An arginine stands beside a second arginine on a helix of tail protein X from Oceanospirillales, forming a positive patch flanked by glutamates and a proline-rich loop. The binder is an antibody Fv, with its heavy chain (HC) and light chain (LC) each numbered sequentially. Nothing here is measured in a lab: the structures are predicted, and each effect is judged from the computed interface.

Target: MASAKYITKEGDCLDLVCLRYYNRSDSEVVTAVIRRNYWLREQPTLLPAGLEILLPNVPAPEPETVTLW

Starting design: VH: QVQLQESGAEVMKPGASVKISCKATGYSITDDPTEWMKQRPGGGLEYIGEIDAGQGKAYYNEKFKGKATFTADTSSNTAYMQLSSLTSEDSAVYYCARDDGYLDYWGQGTTLTVSS VL: DIELTQSPATLSVTPGDSVSLSCRASQSILRFLHWYQQKSHEPPRLLIKYANELESGIPSRFSGSGSGTDFTLSINSVETEDFGMYFCGQTKGKPVTFGGGTKLEIK

Structure prediction before any mutation:
């Protein structure tokens, strides 16, 4: 399906936006969002209101690692 | 449902310009960027760039800056690529594709032949 | 630019054989590596996204593995419709780049 759009609110930060939308905020999800929204690299950690973020498809969560012994 | 339909094959003379269209159905080009690729005969795929019609931004691979220009018409849901100052090196098949995290749908390809 | 190196350049096999195709990136691309099939006079067709996720409608005999710099496409029991070109492509960095391809041909 097409990518979703999110309009920021004052004080949003990218990892919480990712957590809200994808239910995850690991480096792969953040990388996918930054790839689609290159301008995010120039923004402060706390985002101003009114920015449009495209929310693309991201890599599926990796299975939990099982340590034998 | 998602489909990208490119314009037909073109035969052009050196020095001319050509405009290739990519009409999208099943999604809005304002939601997902349109990617453009070149494939020479017997060769691999080269990325030309993308147009994000929703954000009004384009990215051009350095190799194609000055050669390719992207535009979009959101009312017709169509992306365009213009290639200028054509040479025989521009003879190739050109593809558009949707990027919604990966290039999942591709146009059928537009064959461009540049000959004198 | 992130270079993708595919090997081998050509695989000659008999239907029913199982094969593996390699794609190596010049730097880590996490799992942002996708596999495409291209038959003569057709556009590329997405097979595997994000290294190991099978695209809807693609037969389960196709699978992918790897992360970082080393990736593998596997075809279990090649069928006659599988012959053609296979490309890897990465979307972590811009420009997007593709490997040179592996030709899968009948022996």
């Amino acid at each position: 399906m097409a990518s979703a759009k999110y309009i920021t609110k004052e004080g949003d930060c990218l990892d919480l936006v990712c957590l809200r939308y994808y239910n995850r905020s690991d480096s792969e999800v953040v990388t996918a969002v930054i790839r689609r929204n290159y301008w995010l690299r120039e923004q402060p950690t706390l985002l101003p209101a009114g920015l449009e973020i495209l929310l693309p498809n991201v890599p599926a969560p990796e299975p939990e690692t099982v340590t034998l012994w | 449902q998602v489909q990208l339909q490119e314009s037909g094959a073109e035969v052009m003379k050196p020095g001319a310009s050509v405009k290739i269209s990519c009409k999208a159905t099943g999604y809005s080009i304002t939601d997902d960027p349109t990617e453009w690729m070149k494939q020479r005969p017997g060769g691999g795929l080269e990325y030309i760039g993308e147009i994000d019609a929703g954000q009004g931004k384009a990215y051009y691979n350095e190799k194609f800056k000055g050669k390719a220009t992207f535009t979009a018409d959101t009312s017709s849901n169509t992306a365009y690529m213009q290639l200028s100052s054509l040479t025989s090196e521009d003879s190739a098949v050109y593809y558009c594709a949707r990027d919604d995290g990966y290039l999942d749908y591709w146009g059928q390809g537009t064959t461009l032949t540049v000959s004198s | 630019d992130i270079e993708l190196t595919q090997s081998p350049a050509t695989l000659s096999v008999t239907p029913g054989d199982s094969v593996s195709l390699s794609c190596r990136a010049s730097q880590s691309i996490l799992r942002f590596l996708h596999w495409y099939q291209q038959k003569s006079h057709e556009p590329p067709r997405l097979l595997i996204k994000y290294a190991n996720e099978l695209e809807s409608g693609i037969p389960s005999r196709f699978s992918g593995s790897g992360s970082g710099t080393d990736f593998t496409l596997s075809i279990n029991s090649v069928e006659t419709e599988d012959f053609g070109m296979y490309f890897c492509g990465q979307t972590k960095g811009k420009p997007v780049t593709f490997g040179g391809g592996t030709k899968l041909e009948i022996k």

At the start, HC carboxylates meet the target's Arg35, Arg36 and Lys5, while the LC covers target Glu28 to Ala32 and the loop from Asn57 to Glu62. Each design is made from, and compared with, the best so far, called the template. Residues marked HC or LC are the binder's.

## Design 1

HC Asp100→Tyr ranks far lower. In the template, this CDR-H3 aspartate hydrogen-bonds to target Asn57 through both backbone and side chain. The mutant yields no reliable pose, so its contacts are unknown, but a bulky ring may be unable to replace that short polar link.

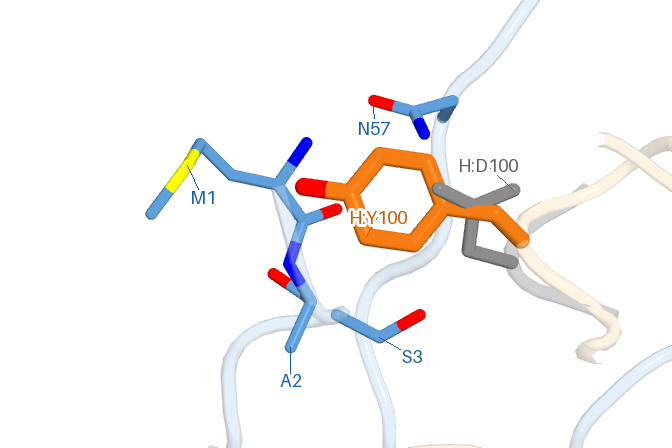
HC Asp100→Tyr overlaid on the template's pose near target Met1, Ala2, Ser3 and Asn57, with the old side chain gray, the new orange and the target blue. Here and below, any dashes link polar atoms that lie close in one sampled model; some don't hold up in repeat predictions, and the text doesn't count them.

## Design 2

HC Gly101→Ser leaves predicted affinity about the same. The glycine only grazes target Arg35, Pro56 and Asn57, and serine grazes the last two. A small side chain seems to fit here while adding little, and it is not kept.

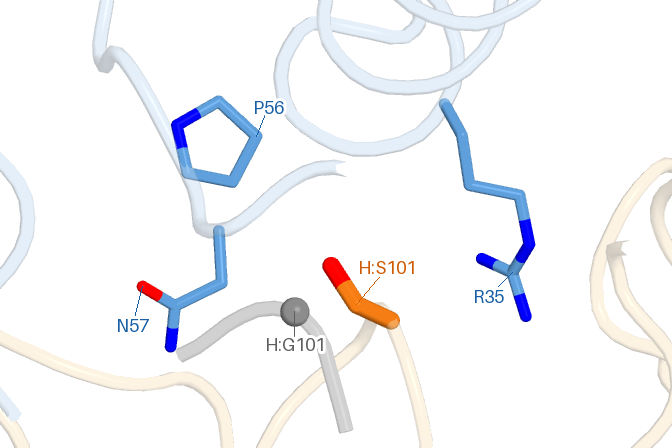
HC Gly101→Ser with target Arg35, Pro56 and Asn57.

## Design 3

With LC Phe32→Ile, predicted affinity decreases sharply. The CDR-L1 phenylalanine lies against target Glu28, Thr31, Ala32 and Pro59, spanning helix and loop. The model cannot place the mutant with confidence. Isoleucine is also hydrophobic, so the ring's flat shape is probably what matters.

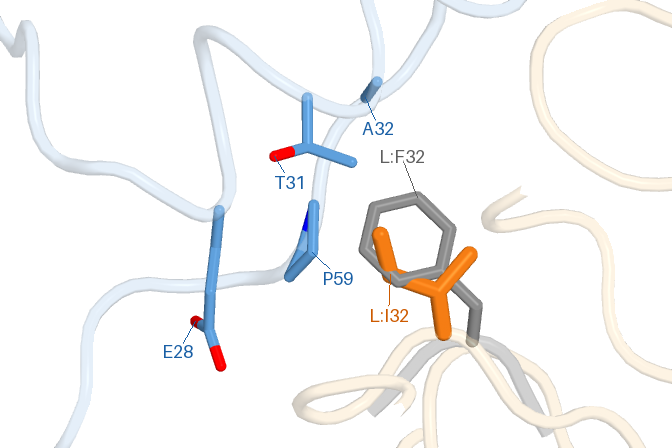
LC Phe32→Ile with target Glu28, Thr31, Ala32 and Pro59.

## Design 4

HC Asp32→Gln + LC Tyr50→Asn ranks level with the template, which stays. HC Gln32 exchanges contacts with target Ala2 and Ser3 for a hydrogen bond to the Met1 backbone. LC Asn50 keeps target Pro59 but releases Asn57 and Val58. Both positions appear tolerant, though their effects could offset each other.

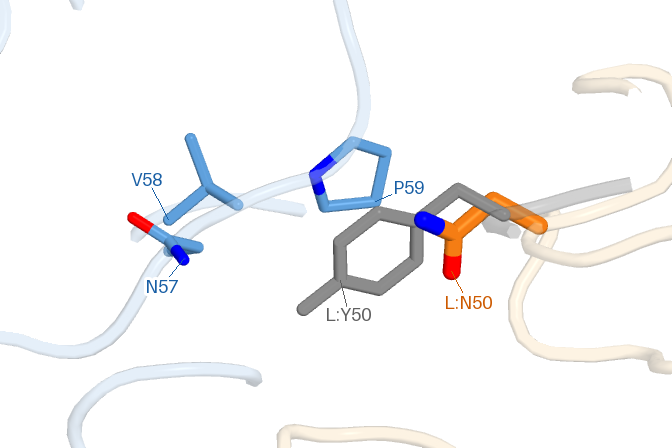
LC Tyr50→Asn with target Asn57, Val58 and Pro59.

## Design 5

LC Tyr50→Phe + LC Asn52→Arg is expected to be a stronger binder and becomes the template. In CDR-L2, phenylalanine gives up the hydrogen bond to the target's Asn57 backbone but still covers Asn57, Val58 and Pro59. The arginine forms a salt bridge with target Glu62, where asparagine had no lasting contact. Either mutation, or both, could be responsible.

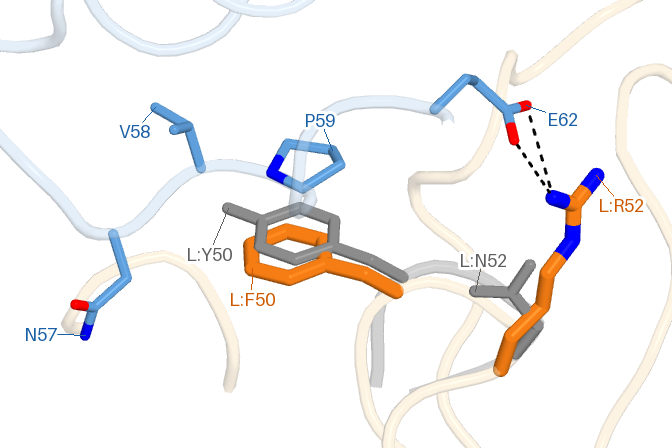
LC Tyr50→Phe + LC Asn52→Arg with target Asn57, Val58, Pro59 and Glu62.

## Design 6

LC Lys94→Gln is computed to be favorable and is carried forward. The CDR-L3 lysine brushes target Arg35, and in the starting design it lies near Arg36. Glutamine makes no persistent contact, so the gain plausibly comes from removing a positive charge beside the arginine pair.

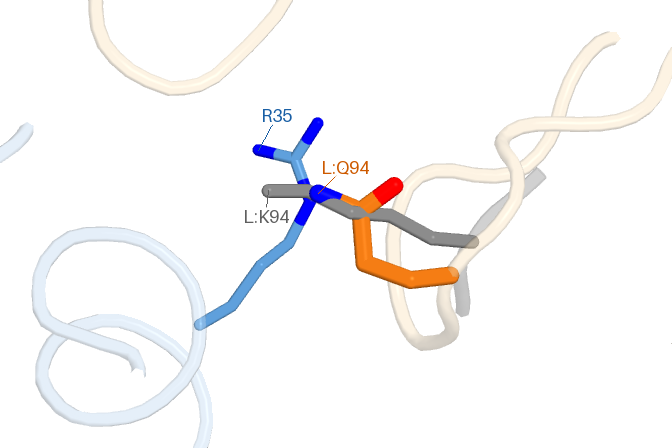
LC Lys94→Gln with target Arg35.

## Design 7

HC Gln55→Arg ranks higher and joins the template. The CDR-H2 glutamine hydrogen-bonds to target Asn37 and the Glu52 backbone and rests on Leu54. Arginine gives up those bonds, keeps Leu54, and lies along Glu52 in a salt bridge. That pairing apparently outweighs the nearby like charge of target Lys5.

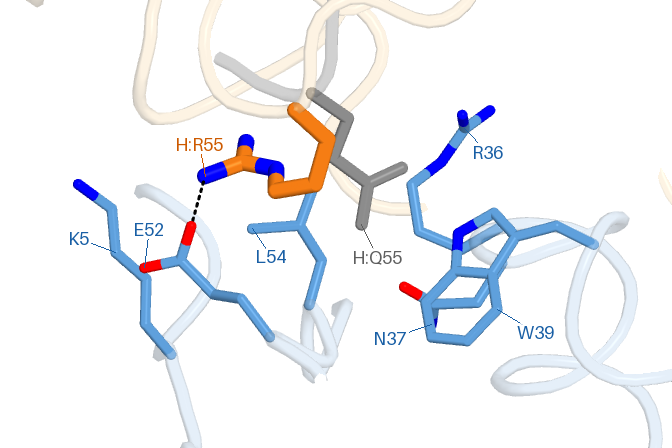
HC Gln55→Arg with target Lys5, Asn37, Glu52 and Leu54.

## Design 8

HC Lys57→Val is computed to be neutral and is not adopted. The lysine's long chain rests on target Trp39, whereas valine makes no regular contact. This packing seems to contribute little.

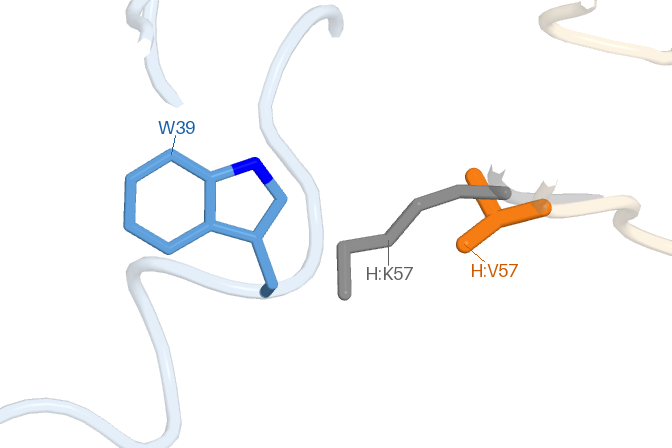
HC Lys57→Val with target Trp39.

## Design 9

LC Phe50→Lys is expected to be a much weaker binder. Of target Asn57, Val58 and Pro59, lysine retains only the proline, and HC Asp32 shifts from the target's N-terminus to Arg36. Asparagine has similarly sparse contact in design 4 without a net penalty, so lysine's charge or length against this uncharged stretch is the likelier problem.

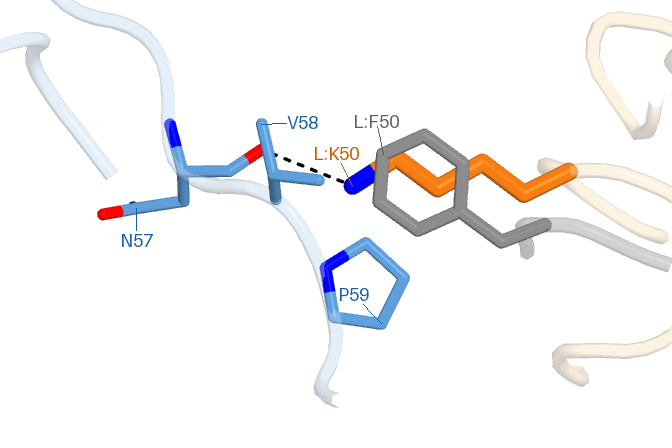
LC Phe50→Lys with target Asn57, Val58 and Pro59.

## Design 10

For LC Phe32→His, the ranking hardly moves, and phenylalanine stays. Histidine preserves the packing against target Glu28, Thr31, Ala32 and Pro59 and adds hydrogen bonds to Glu28. Set beside the isoleucine result, this suggests that a flat ring matters more than hydrophobicity.

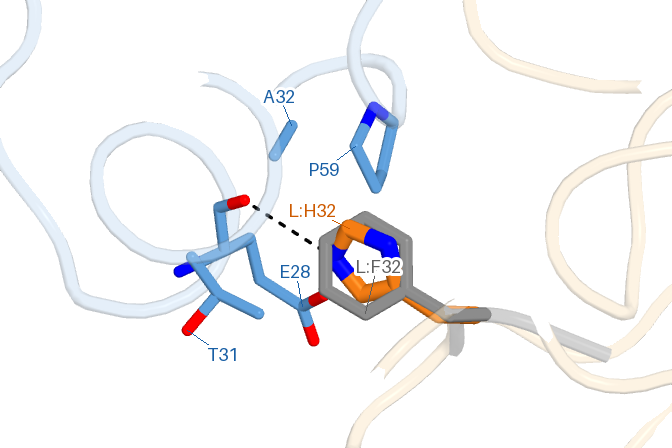
LC Phe32→His with target Glu28, Thr31, Ala32 and Pro59.

## Design 11

HC Asp100→Phe is computed to be strongly unfavorable. The ring touches target Met1, Ala2 and Asn57, but of the aspartate's hydrogen bonding to Asn57 only a backbone link survives. Together with tyrosine, it suggests that aromatic bulk cannot substitute for a compact hydrogen-bond acceptor here.

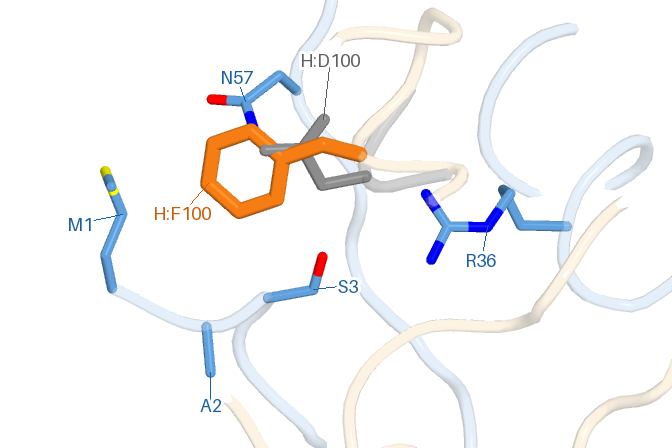
HC Asp100→Phe with target Met1, Ala2, Ser3 and Asn57.

## Design 12

LC Arg52→Ala makes no appreciable difference to predicted affinity, and the template is unchanged. The salt bridge to target Glu62 disappears with nothing in its place. It looks dispensable, perhaps because LC Arg31 also pairs with Glu62, so it is a doubtful explanation for the gain in design 5.

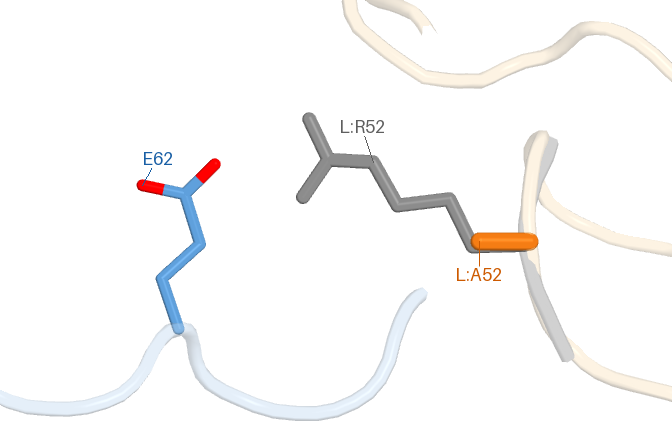
LC Arg52→Ala with target Glu62.

## Design 13

HC Asp99→Asn + LC Arg52→Ser ranks far below the template. The CDR-H3 aspartate bridges target Arg35 and Arg36, while asparagine makes only a backbone hydrogen bond to Arg36. HC Glu50 loses its salt bridge to Arg36 too, and the serine lets go of target Glu62. Since alanine is tolerated at LC position 52, neutralizing HC Asp99 is the probable cause, though it is not tested alone.

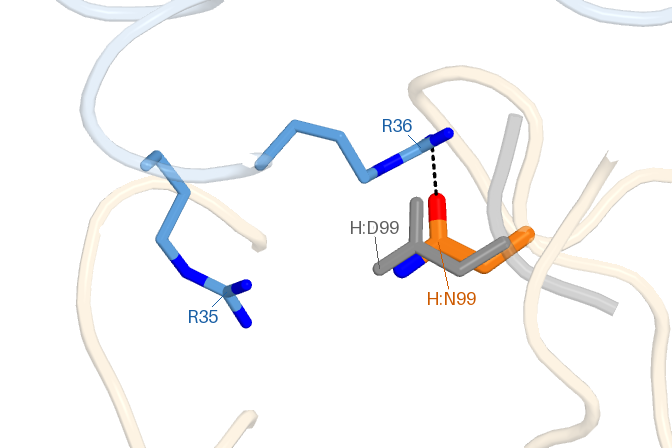
HC Asp99→Asn with target Arg35 and Arg36.

## Design 14

Predicted affinity decreases with HC Glu35→Trp. The glutamate is only just in reach of target Arg36. Tryptophan presses against target Arg35, which exchanges HC Asp99 for HC Glu50 as its partner, and HC Glu50 leaves Arg36. Added bulk and lost negative charge may both unsettle this network.

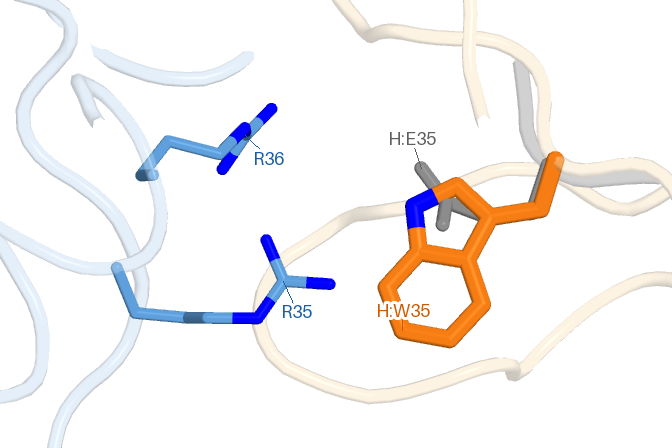
HC Glu35→Trp with target Arg35 and Arg36.

## Design 15

LC Arg31→Thr ranks much lower. The CDR-L1 arginine forms salt bridges with target Glu28 and Glu62, lies against Pro59 and hydrogen-bonds to the Ala60 backbone. Threonine reaches only Glu28. Losing the link between helix and loop seems to cost far more than any relief from the nearby positive charge of target Arg24.

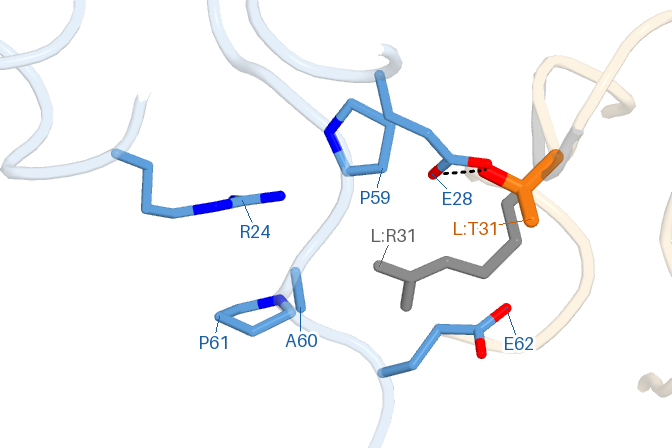
LC Arg31→Thr with target Arg24, Glu28, Pro59, Ala60 and Glu62.

## Design 16

HC Pro33→Leu + LC Arg52→Phe is computed to be unfavorable. The CDR-H1 proline sits against target Arg36 and Leu54, but leucine keeps only Arg36, and the salt bridges around the arginine pair rearrange. The phenylalanine loses target Glu62 and finds no new partner. Proline may hold its loop in a useful shape, but the two effects cannot be separated.

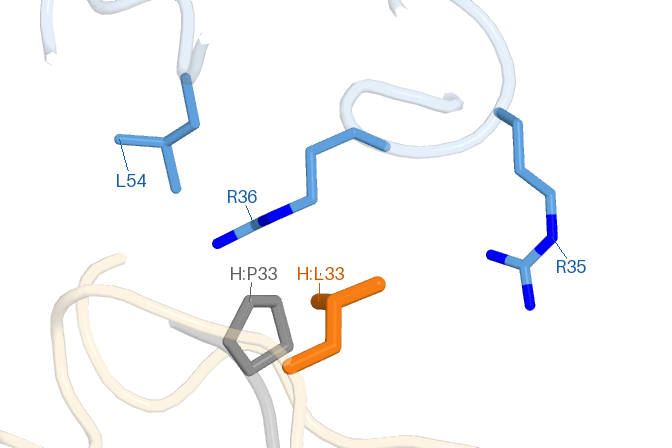
HC Pro33→Leu with target Arg35, Arg36 and Leu54.

## Design 17

HC Arg55→Tyr is expected to be a weaker binder. Tyrosine leaves target Glu52 and Leu54 for Trp39, which HC Lys57 no longer touches. With arginine ranking above both glutamine and tyrosine, the salt bridge to Glu52 is the likely advantage.

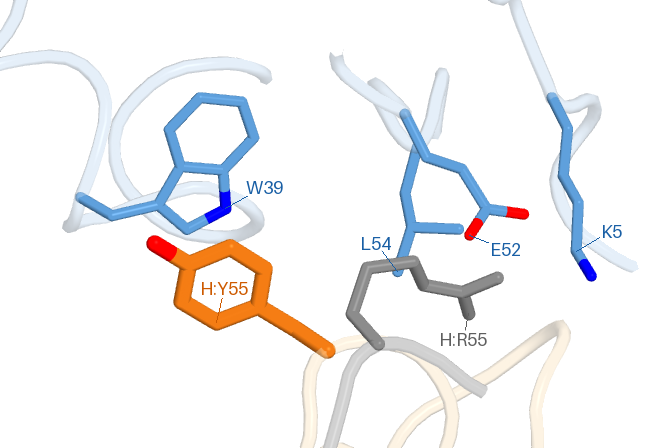
HC Arg55→Tyr with target Lys5, Trp39, Glu52 and Leu54.

## The final design

The best overall is design 7, which carries HC Gln55→Arg + LC Tyr50→Phe + LC Asn52→Arg + LC Lys94→Gln. It ranks far higher than the start, and its interface is predicted with confidence.

Final design: VH: QVQLQESGAEVMKPGASVKISCKATGYSITDDPTEWMKQRPGGGLEYIGEIDAGRGKAYYNEKFKGKATFTADTSSNTAYMQLSSLTSEDSAVYYCARDDGYLDYWGQGTTLTVSS VL: DIELTQSPATLSVTPGDSVSLSCRASQSILRFLHWYQQKSHEPPRLLIKFARELESGIPSRFSGSGSGTDFTLSINSVETEDFGMYFCGQTKGQPVTFGGGTKLEIK

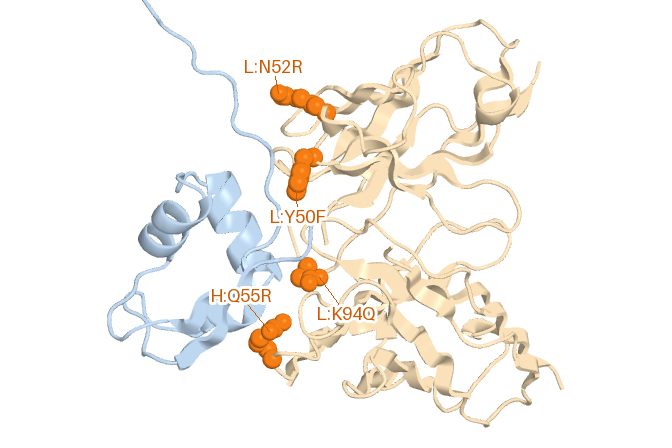
The final complex, with the target pale blue, the binder pale orange and the mutated side chains as orange spheres.

## What this target wants

The predictions favor matching charges across the site. The target's Arg35 and Arg36 are best met by carboxylates, with HC Asp99 bridging both and HC Glu50 supporting, and by a neutral residue in place of lysine at LC position 94. Its glutamates suit long positive side chains: LC Arg31 for Glu28 and Glu62, and HC Arg55 for Glu52.

They also favor the compact, polar HC Asp100 against target Asn57, and a flat ring, phenylalanine or histidine, at LC position 32 between the helix and Pro59. HC positions 57 and 101 and LC position 52 tolerate small replacements.

The changes predicted to hurt are aromatics at HC positions 35, 55 and 100, lysine at LC position 50, isoleucine at LC position 32 and threonine at LC position 31. Replacing HC Asp99 or HC Pro33 also looks risky, though that evidence comes only from paired mutations.